# Side-chain changes in a minibinder for a MarR family regulator

The starting design is a 93-residue minibinder that rests its second and third helices against a helical surface of its target, a MarR family transcriptional regulator from Pseudomonadota. Nothing here is measured: all structures and effects on binding are a model's predictions.

Target: MSRVKSSPLIQLVDEVSRLQGRFTSLFEPVQSYSGLKRMGDLVLNAVYEADSPPTVPQIGRSLGHPRQVIQRVVNELAADGLLERLPNPDHKRAPLLGVTDRGRALKETTDDVALDIANTFLQYAADAEECTRLARELRELRRALEAFARETQEADEA

Starting design: MSRIDRIFDELERILEEIKGKLTPKEREKAEALKRKLPENRRAVREAEARDPKYGKILLKYVLAALRYVAEGSPNPAAFGELIDYARRLEREL

This is the structural model for those sequences.
């Protein structure tokens, strides 16, 4: 083990990175089925899951991506008939985004494909309880990192 | 009989047939695989009924998962017929 990877945190970062690559490979047929690139899937899902129709800047903040990137993806999804632009009474130049009936059908069937792939993997190659436990532990670490970042920023401002 | 039913019938037949060549531990694995097949058959049939592309994707994953478990066996040669059948179907789909 390299000197840097003797650190438990760095070892974890390395494993998470490798794991992300394996998840991408496992779920690749979902993208083949939907015909969407990763960013297309993320933006469509963000509009689908939103409690109320969001704007491009709201999606950008939620996903941690620049507005320009989100706008380009929204334009593509709208051109494909998966999203629609709605009037925004609070801001005439920032339309609200909704999922079309076609976008909803695609999203929901694509989710079913992903769920069936995940369930098949769990039947043969993994333990569902372990996956649940690991997801919870990773979420706790993510929240600790978020809290640490906020405290570092507050200290700088004081 | 549907193509999906014929495929799953053949998978079940192969798993039962190879049991005579397996150690008791390997036989437990083969029985565990065989017990999963009814749910896999149902899921693939339901996916196919919604969209043939969906059914094809799921069937390929089930076949690949069966090969993964069989190839990970201490004695993969004993599962050779299962591995060969699954691989052939994956290429045809």
């Amino acid at each position: 083990m390299s000197r840097v990877k003797s650190s438990p945190l760095i070892q974890l970062v390395d494993e998470v990175s490798r794991l992300q690559g394996r998840f991408t490979s496992l779920f690749e047929p979902v993208q083949s089925y939907s015909g969407l690139k990763r960013m297309g899937d993320l933006v469509l899902n963000a509009v689908y899951e939103a409690d109320s129709p969001p704007t491009v800047p709201q999606i950008g903040r939620s996903l941690g991506h620049p507005r320009q990137v989100i706008q380009r993806v929204v334009n593509e999804l709208a051109a494909d008939g998966l999203l629609e632009r709605l009037p925004n009474p609070d801001h005439k130049r920032a339309p609200l985004l909704g999922v079309t009936d076609r976008g909803r059908a695609l999203k929901e069937t694509t989710d079913d494909v992903a769920l069936d792939i995940a369930n098949t993997f769990l039947q043969y190659a993994a333990d569902a309880e372990e996956c649940t436990r690991l997801a919870r532990e990773l979420r706790e670490l993510r929240r600790a990192l978020e809290a640490f970042a906020r405290e570092t920023q507050e200290a700088d401002e004081a | 009989m549907s193509r999906i039913d014929r495929i799953f019938d053949e998978l079940e037949r192969i798993l039962e047939e190879i049991k005579g060549k397996l150690t008791p531990k390997e036989r437990e694995k083969a029985e565990a695989l065989k017990r999963k097949l009814p749910e896999n058959r149902r899921a693939v049939r339901e996916a196919e009924a919604r969209d043939p592309k969906y059914g094809k994707i799921l069937l390929k994953y089930v076949l690949a998962a069966l090969r993964y478990v069989a190839e990970g066996s201490p004695n993969p040669a004993a599962f050779g017929e299962l591995i060969d059948y699954a691989r052939r179907l994956e290429r045809e789909l």

Binder residues D51, K53, Y54 and I57 gather around target Y33, while binder L33, K36, N40, A65, L66 and V69 surround target Y124. Between these tyrosines, the target offers the acidic D112 and D116 and a nonpolar patch including L26 and I117. Each mutant is made from the running best, initially this design.

## Y to F at position 54

Binder Y54, on helix 3, touches target Y33, T109 and V113 and hydrogen-bonds to D116 and the D112 backbone. How does the F mutant compare with the running best?

Result: Its predicted affinity falls short, so Y stays. F keeps the contacts with Y33, T109 and V113 but loses both hydrogen bonds. The missing hydroxyl probably matters beside these acidic residues, and a new salt bridge from binder R50 to target D116 does not compensate.

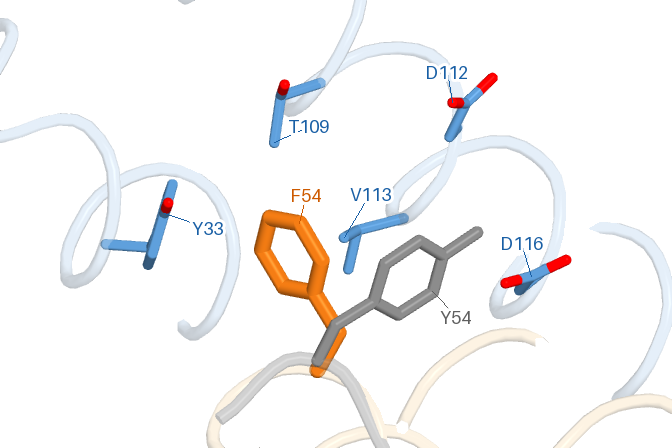
Y to F at position 54 near target Y33, D112 and D116, with the old side chain gray, the new one orange and target residues blue. In every panel, a dashed line is a polar contact in that particular model; a bond that most other predictions lack is treated as absent in the text.

## K to R at position 36 and R to K at position 50

On helix 2, binder K36 lies against target Q123 and Y124, and R50 against D112, forming a salt bridge. What happens to predicted affinity when both change?

Result: It falls, and neither change is kept. R36 hydrogen-bonds to the Q123 backbone and still touches Y124. K50 keeps the salt bridge but loses the packing. That loss may matter, though the two effects cannot be separated.

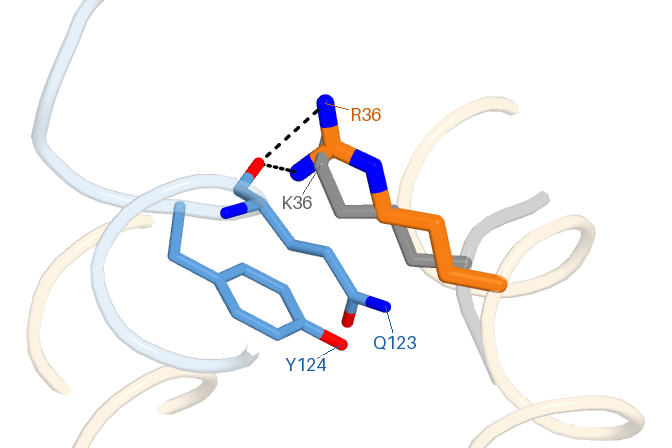
K to R at position 36, with target Q123 and Y124.

## V to E at position 62

Binder V62, on helix 3, only grazes target T120 and Y124. Does E strengthen binding?

Result: No, predicted binding gets much weaker, and V stays. The mutant has no reliable modelled placement on the target. A charge may be costly in a sheltered position suited to a small nonpolar residue.

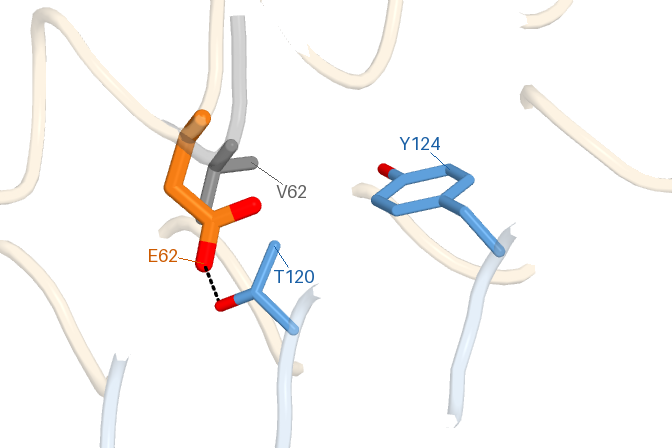
V to E at position 62, with target T120 and Y124.

## D to S at position 51

Binder D51, in the loop between helices 2 and 3, touches and hydrogen-bonds to target Y33. How does the S mutant measure up?

Result: It is predicted to fall far short, so D stays. The model cannot settle on a bound arrangement. Serine, shorter and uncharged, may fail to hold Y33 or to support the loop.

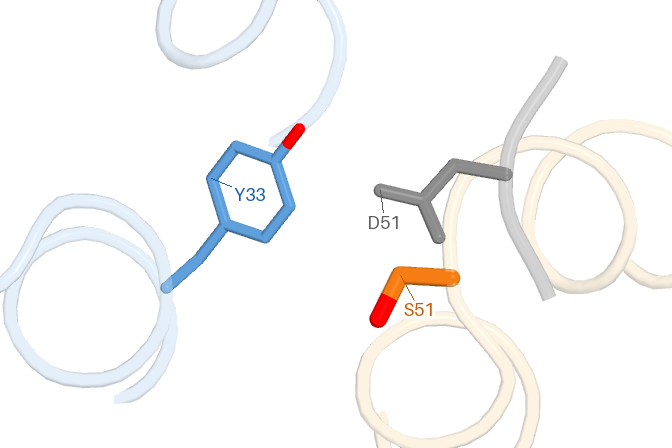
D to S at position 51, with target Y33.

## Y to S at position 61

Binder Y61, on helix 3, contacts target L26, P29 and I117 and hydrogen-bonds to the L26 backbone. How does predicted affinity respond to S?

Result: It rises, and this mutant becomes the running best. S61 only brushes I117 and T120, so the contacts do not explain the gain. Perhaps tyrosine's hydroxyl holds its ring awkwardly in this largely nonpolar patch.

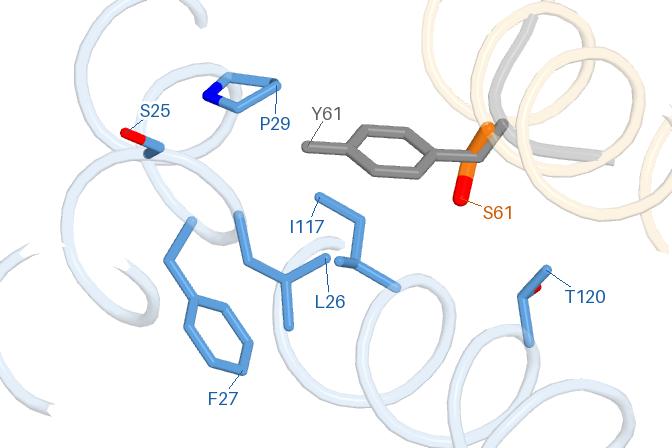
Y to S at position 61, with target L26, P29, I117 and T120.

## L to M at position 58

Binder L58, on helix 3, rests against target D116. Does M strengthen binding?

Result: No, predicted binding gets weaker, and L stays. M58 touches the same residue. The contacts give no reason, though compact, branched leucine may fit better than flexible methionine.

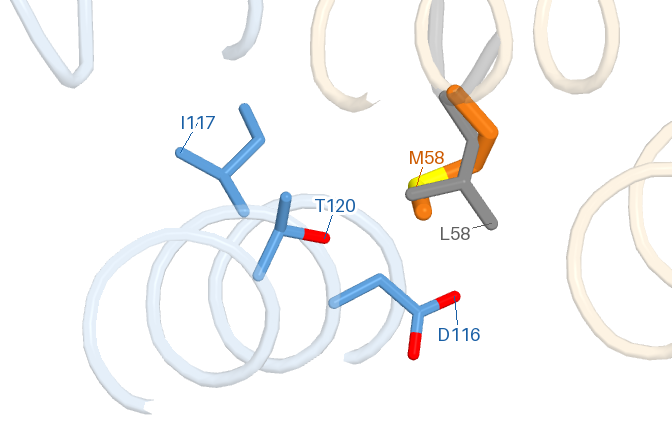
L to M at position 58, with target D116, I117 and T120.

## L to R at position 58

Here the binder leucine against target D116 gives way to a positive charge. How does this mutant compare with the running best?

Result: Its predicted affinity is far lower, so L stays. R58 nevertheless forms a salt bridge with D116 and a hydrogen bond to T120. Crowding, or stripping water from the charge, may cost more than these bonds repay.

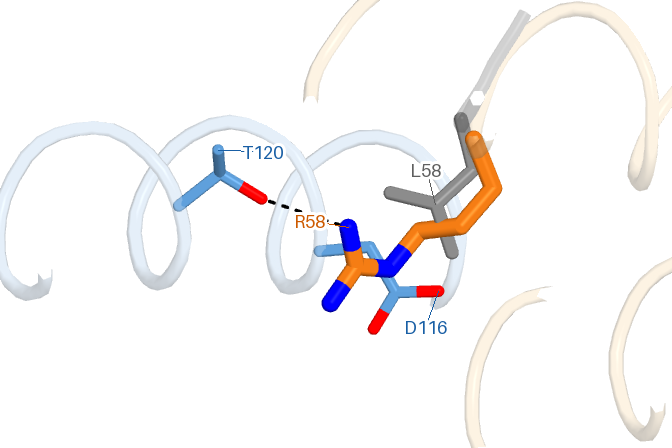
L to R at position 58, with target D116 and T120.

## Y to H at position 54 and V to W at position 69

Binder Y54 touches target T109 and V113 and hydrogen-bonds to D116 and the D112 backbone. V69, farther along helix 3, touches target Y124. What do the two changes do to predicted affinity?

Result: It rises, and both join S61 in the running best. H54 contacts Y33, D112 and V113 and keeps the D116 hydrogen bond that phenylalanine lost. W69 offers Y124 a broader aromatic surface. Either or both could account for the gain.

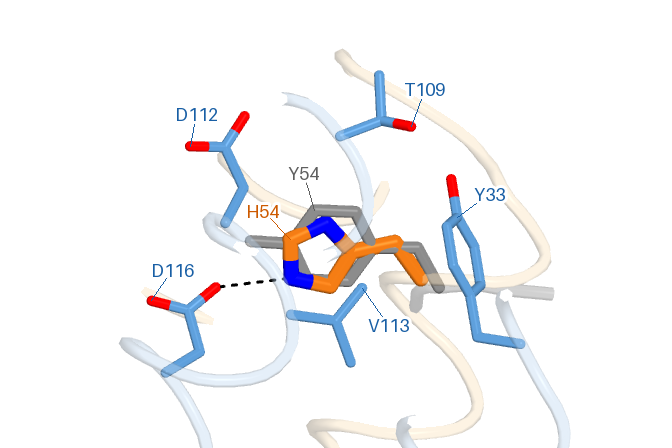
Y to H at position 54, with target Y33, D112, V113 and D116.

## K to Y at position 36

Binder K36 now hydrogen-bonds to target Q123 and lies against both it and Y124. Does Y strengthen binding?

Result: No, predicted binding stays about the same, and K is retained. Y36 keeps both neighbours and a hydrogen bond to the Q123 backbone, suggesting that a positive charge is not essential here.

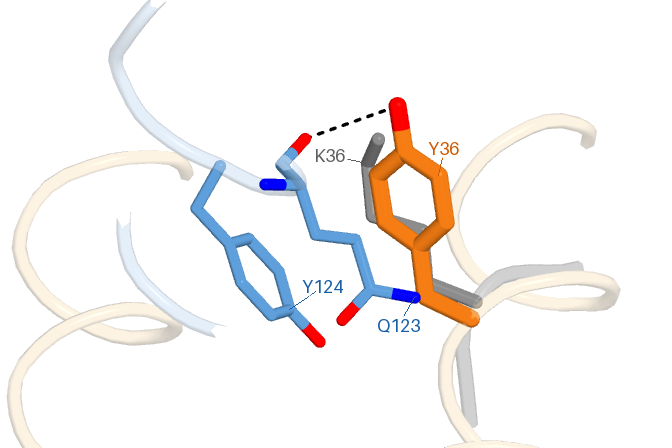
K to Y at position 36, with target Q123 and Y124.

## A to E at positions 47 and 65

Binder A47, on helix 2, lightly touches target D116, and A65, on helix 3, sits against Y124. How does the double mutant compare?

Result: It is predicted to fall far short, with no dependable bound arrangement, so both alanines stay. E47 might repel D116, and E65 might crowd Y124 with a charge. Neither can be singled out.

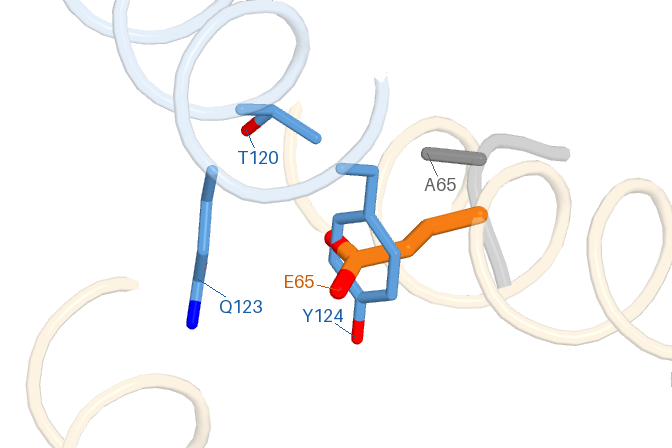
A to E at position 65, laid onto the earlier design's pose, with target T120, Q123 and Y124.

## L to H at position 58

Binder L58 still lies against target D116. How does H affect predicted affinity?

Result: It falls sharply, and L stays. H58 still touches D116, so the contacts leave the drop unexplained. Taken with M and R, this suggests a need for leucine's shape and nonpolar character.

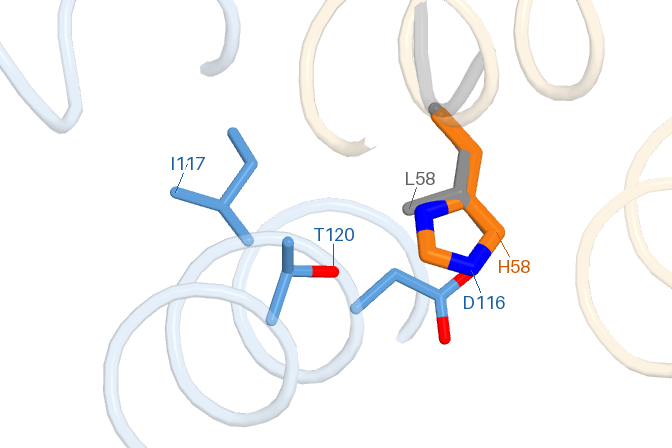
L to H at position 58, with target D116, I117 and T120.

## R to D at position 50

In the running best, binder R50 forms its salt bridge with target D116. Does D strengthen binding?

Result: No, predicted binding gets much weaker, and R stays. D50 makes no lasting contact with the target. Reversing the charge removes the bridge and probably adds repulsion from D112 and D116.

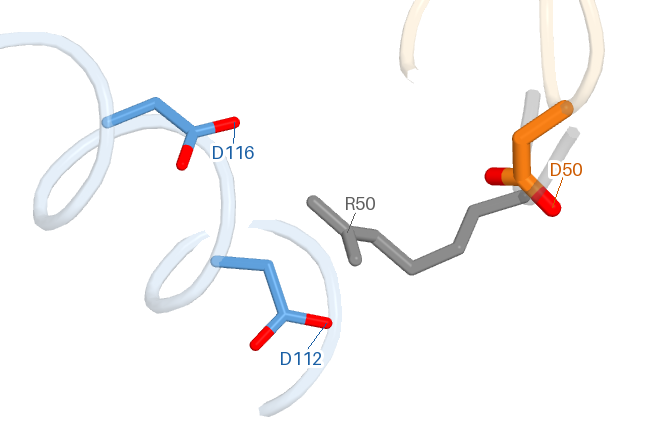
R to D at position 50, with target D112 and D116.

## S to Q at position 61

Binder S61 makes only slight contact with target I117 and T120. How does the Q mutant compare with the running best?

Result: Its predicted affinity is a close match, and S stays. Q61 reaches I117, but its polar amide probably gains little from a nonpolar neighbour.

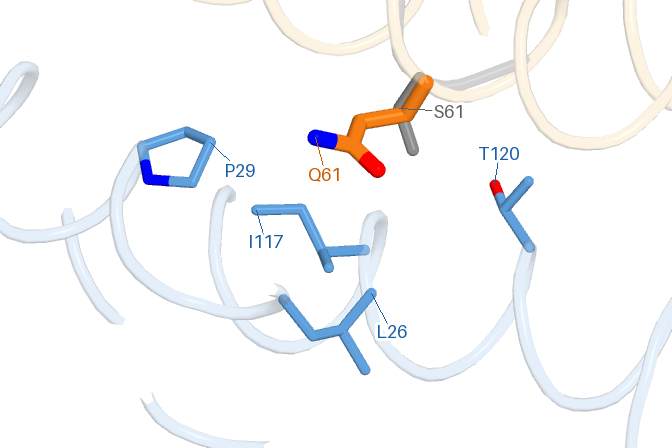
S to Q at position 61, with target L26, P29, I117 and T120.

## S to N at position 61

The same binder serine, just within reach of target I117 and T120, becomes a shorter amide. What happens to predicted affinity?

Result: It holds steady, and S stays. N61 also rests on I117, where any added contact may be offset by the cost of shielding a polar group from water.

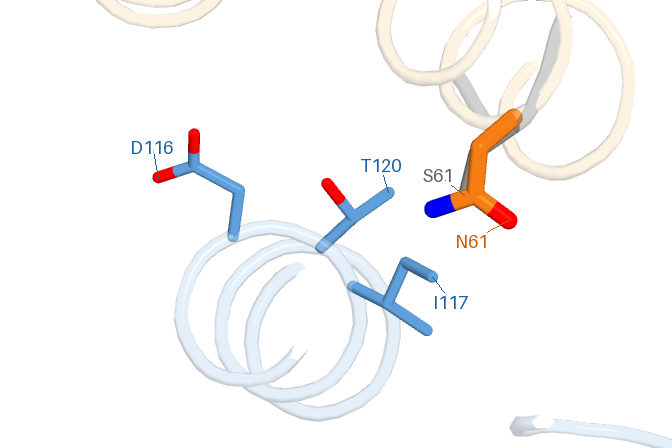
S to N at position 61, with target D116, I117 and T120.

## S to F at position 61

Binder S61, grazing target I117 and T120, now becomes an aromatic residue. Does F strengthen binding?

Result: Yes, it strengthens predicted binding and is kept. F61 nestles against L26, I117, T120 and F121. Since serine beats tyrosine and phenylalanine beats serine, the patch seems to welcome a ring provided it carries no hydroxyl.

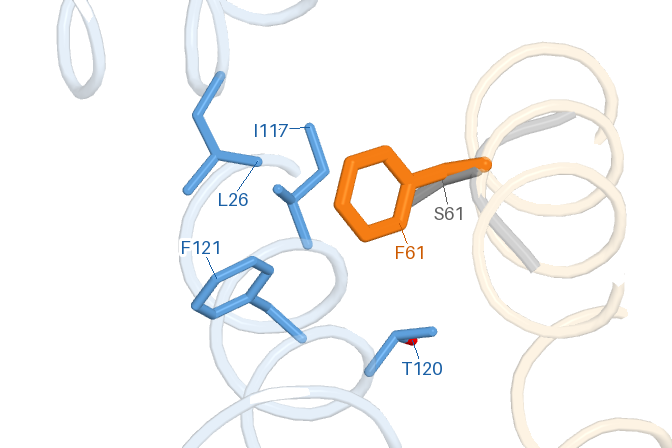
S to F at position 61, with target L26, I117, T120 and F121.

## The overall best design

The best design carries Y to H at position 54, Y to F at position 61 and V to W at position 69. It is predicted to bind far better than the start, with a confidently modelled interface.

Final design: MSRIDRIFDELERILEEIKGKLTPKEREKAEALKRKLPENRRAVREAEARDPKHGKILLKFVLAALRYWAEGSPNPAAFGELIDYARRLEREL

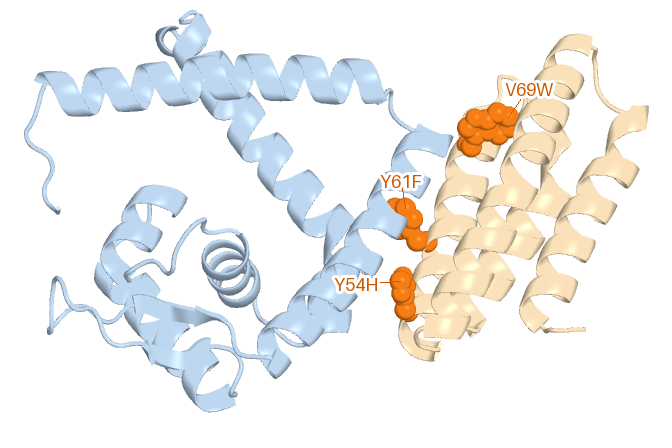
The final complex, with the target pale blue, the binder pale orange and side chains that differ from the start as orange spheres.

## What this target wants from a binder

The predictions favor a fully nonpolar ring at binder position 61, against target L26, I117 and F121. Around target Y33 and D116, they favor aspartate at binder position 51, arginine at 50, a hydrogen-bonding ring at 54 and leucine at 58.

Target Y124 is held by binder L33, N40, A65, L66 and W69, with K or Y at 36. Of these, L33, N40 and L66 are untested, and W69 improves the prediction only in a mutant that also carries H54.

The predictions argue against replacing binder L58, even to gain a salt bridge, and against removing the hydrogen bonds at 51 or 54. They also disfavor acidic residues at 50, at 62, and at 47 and 65 together.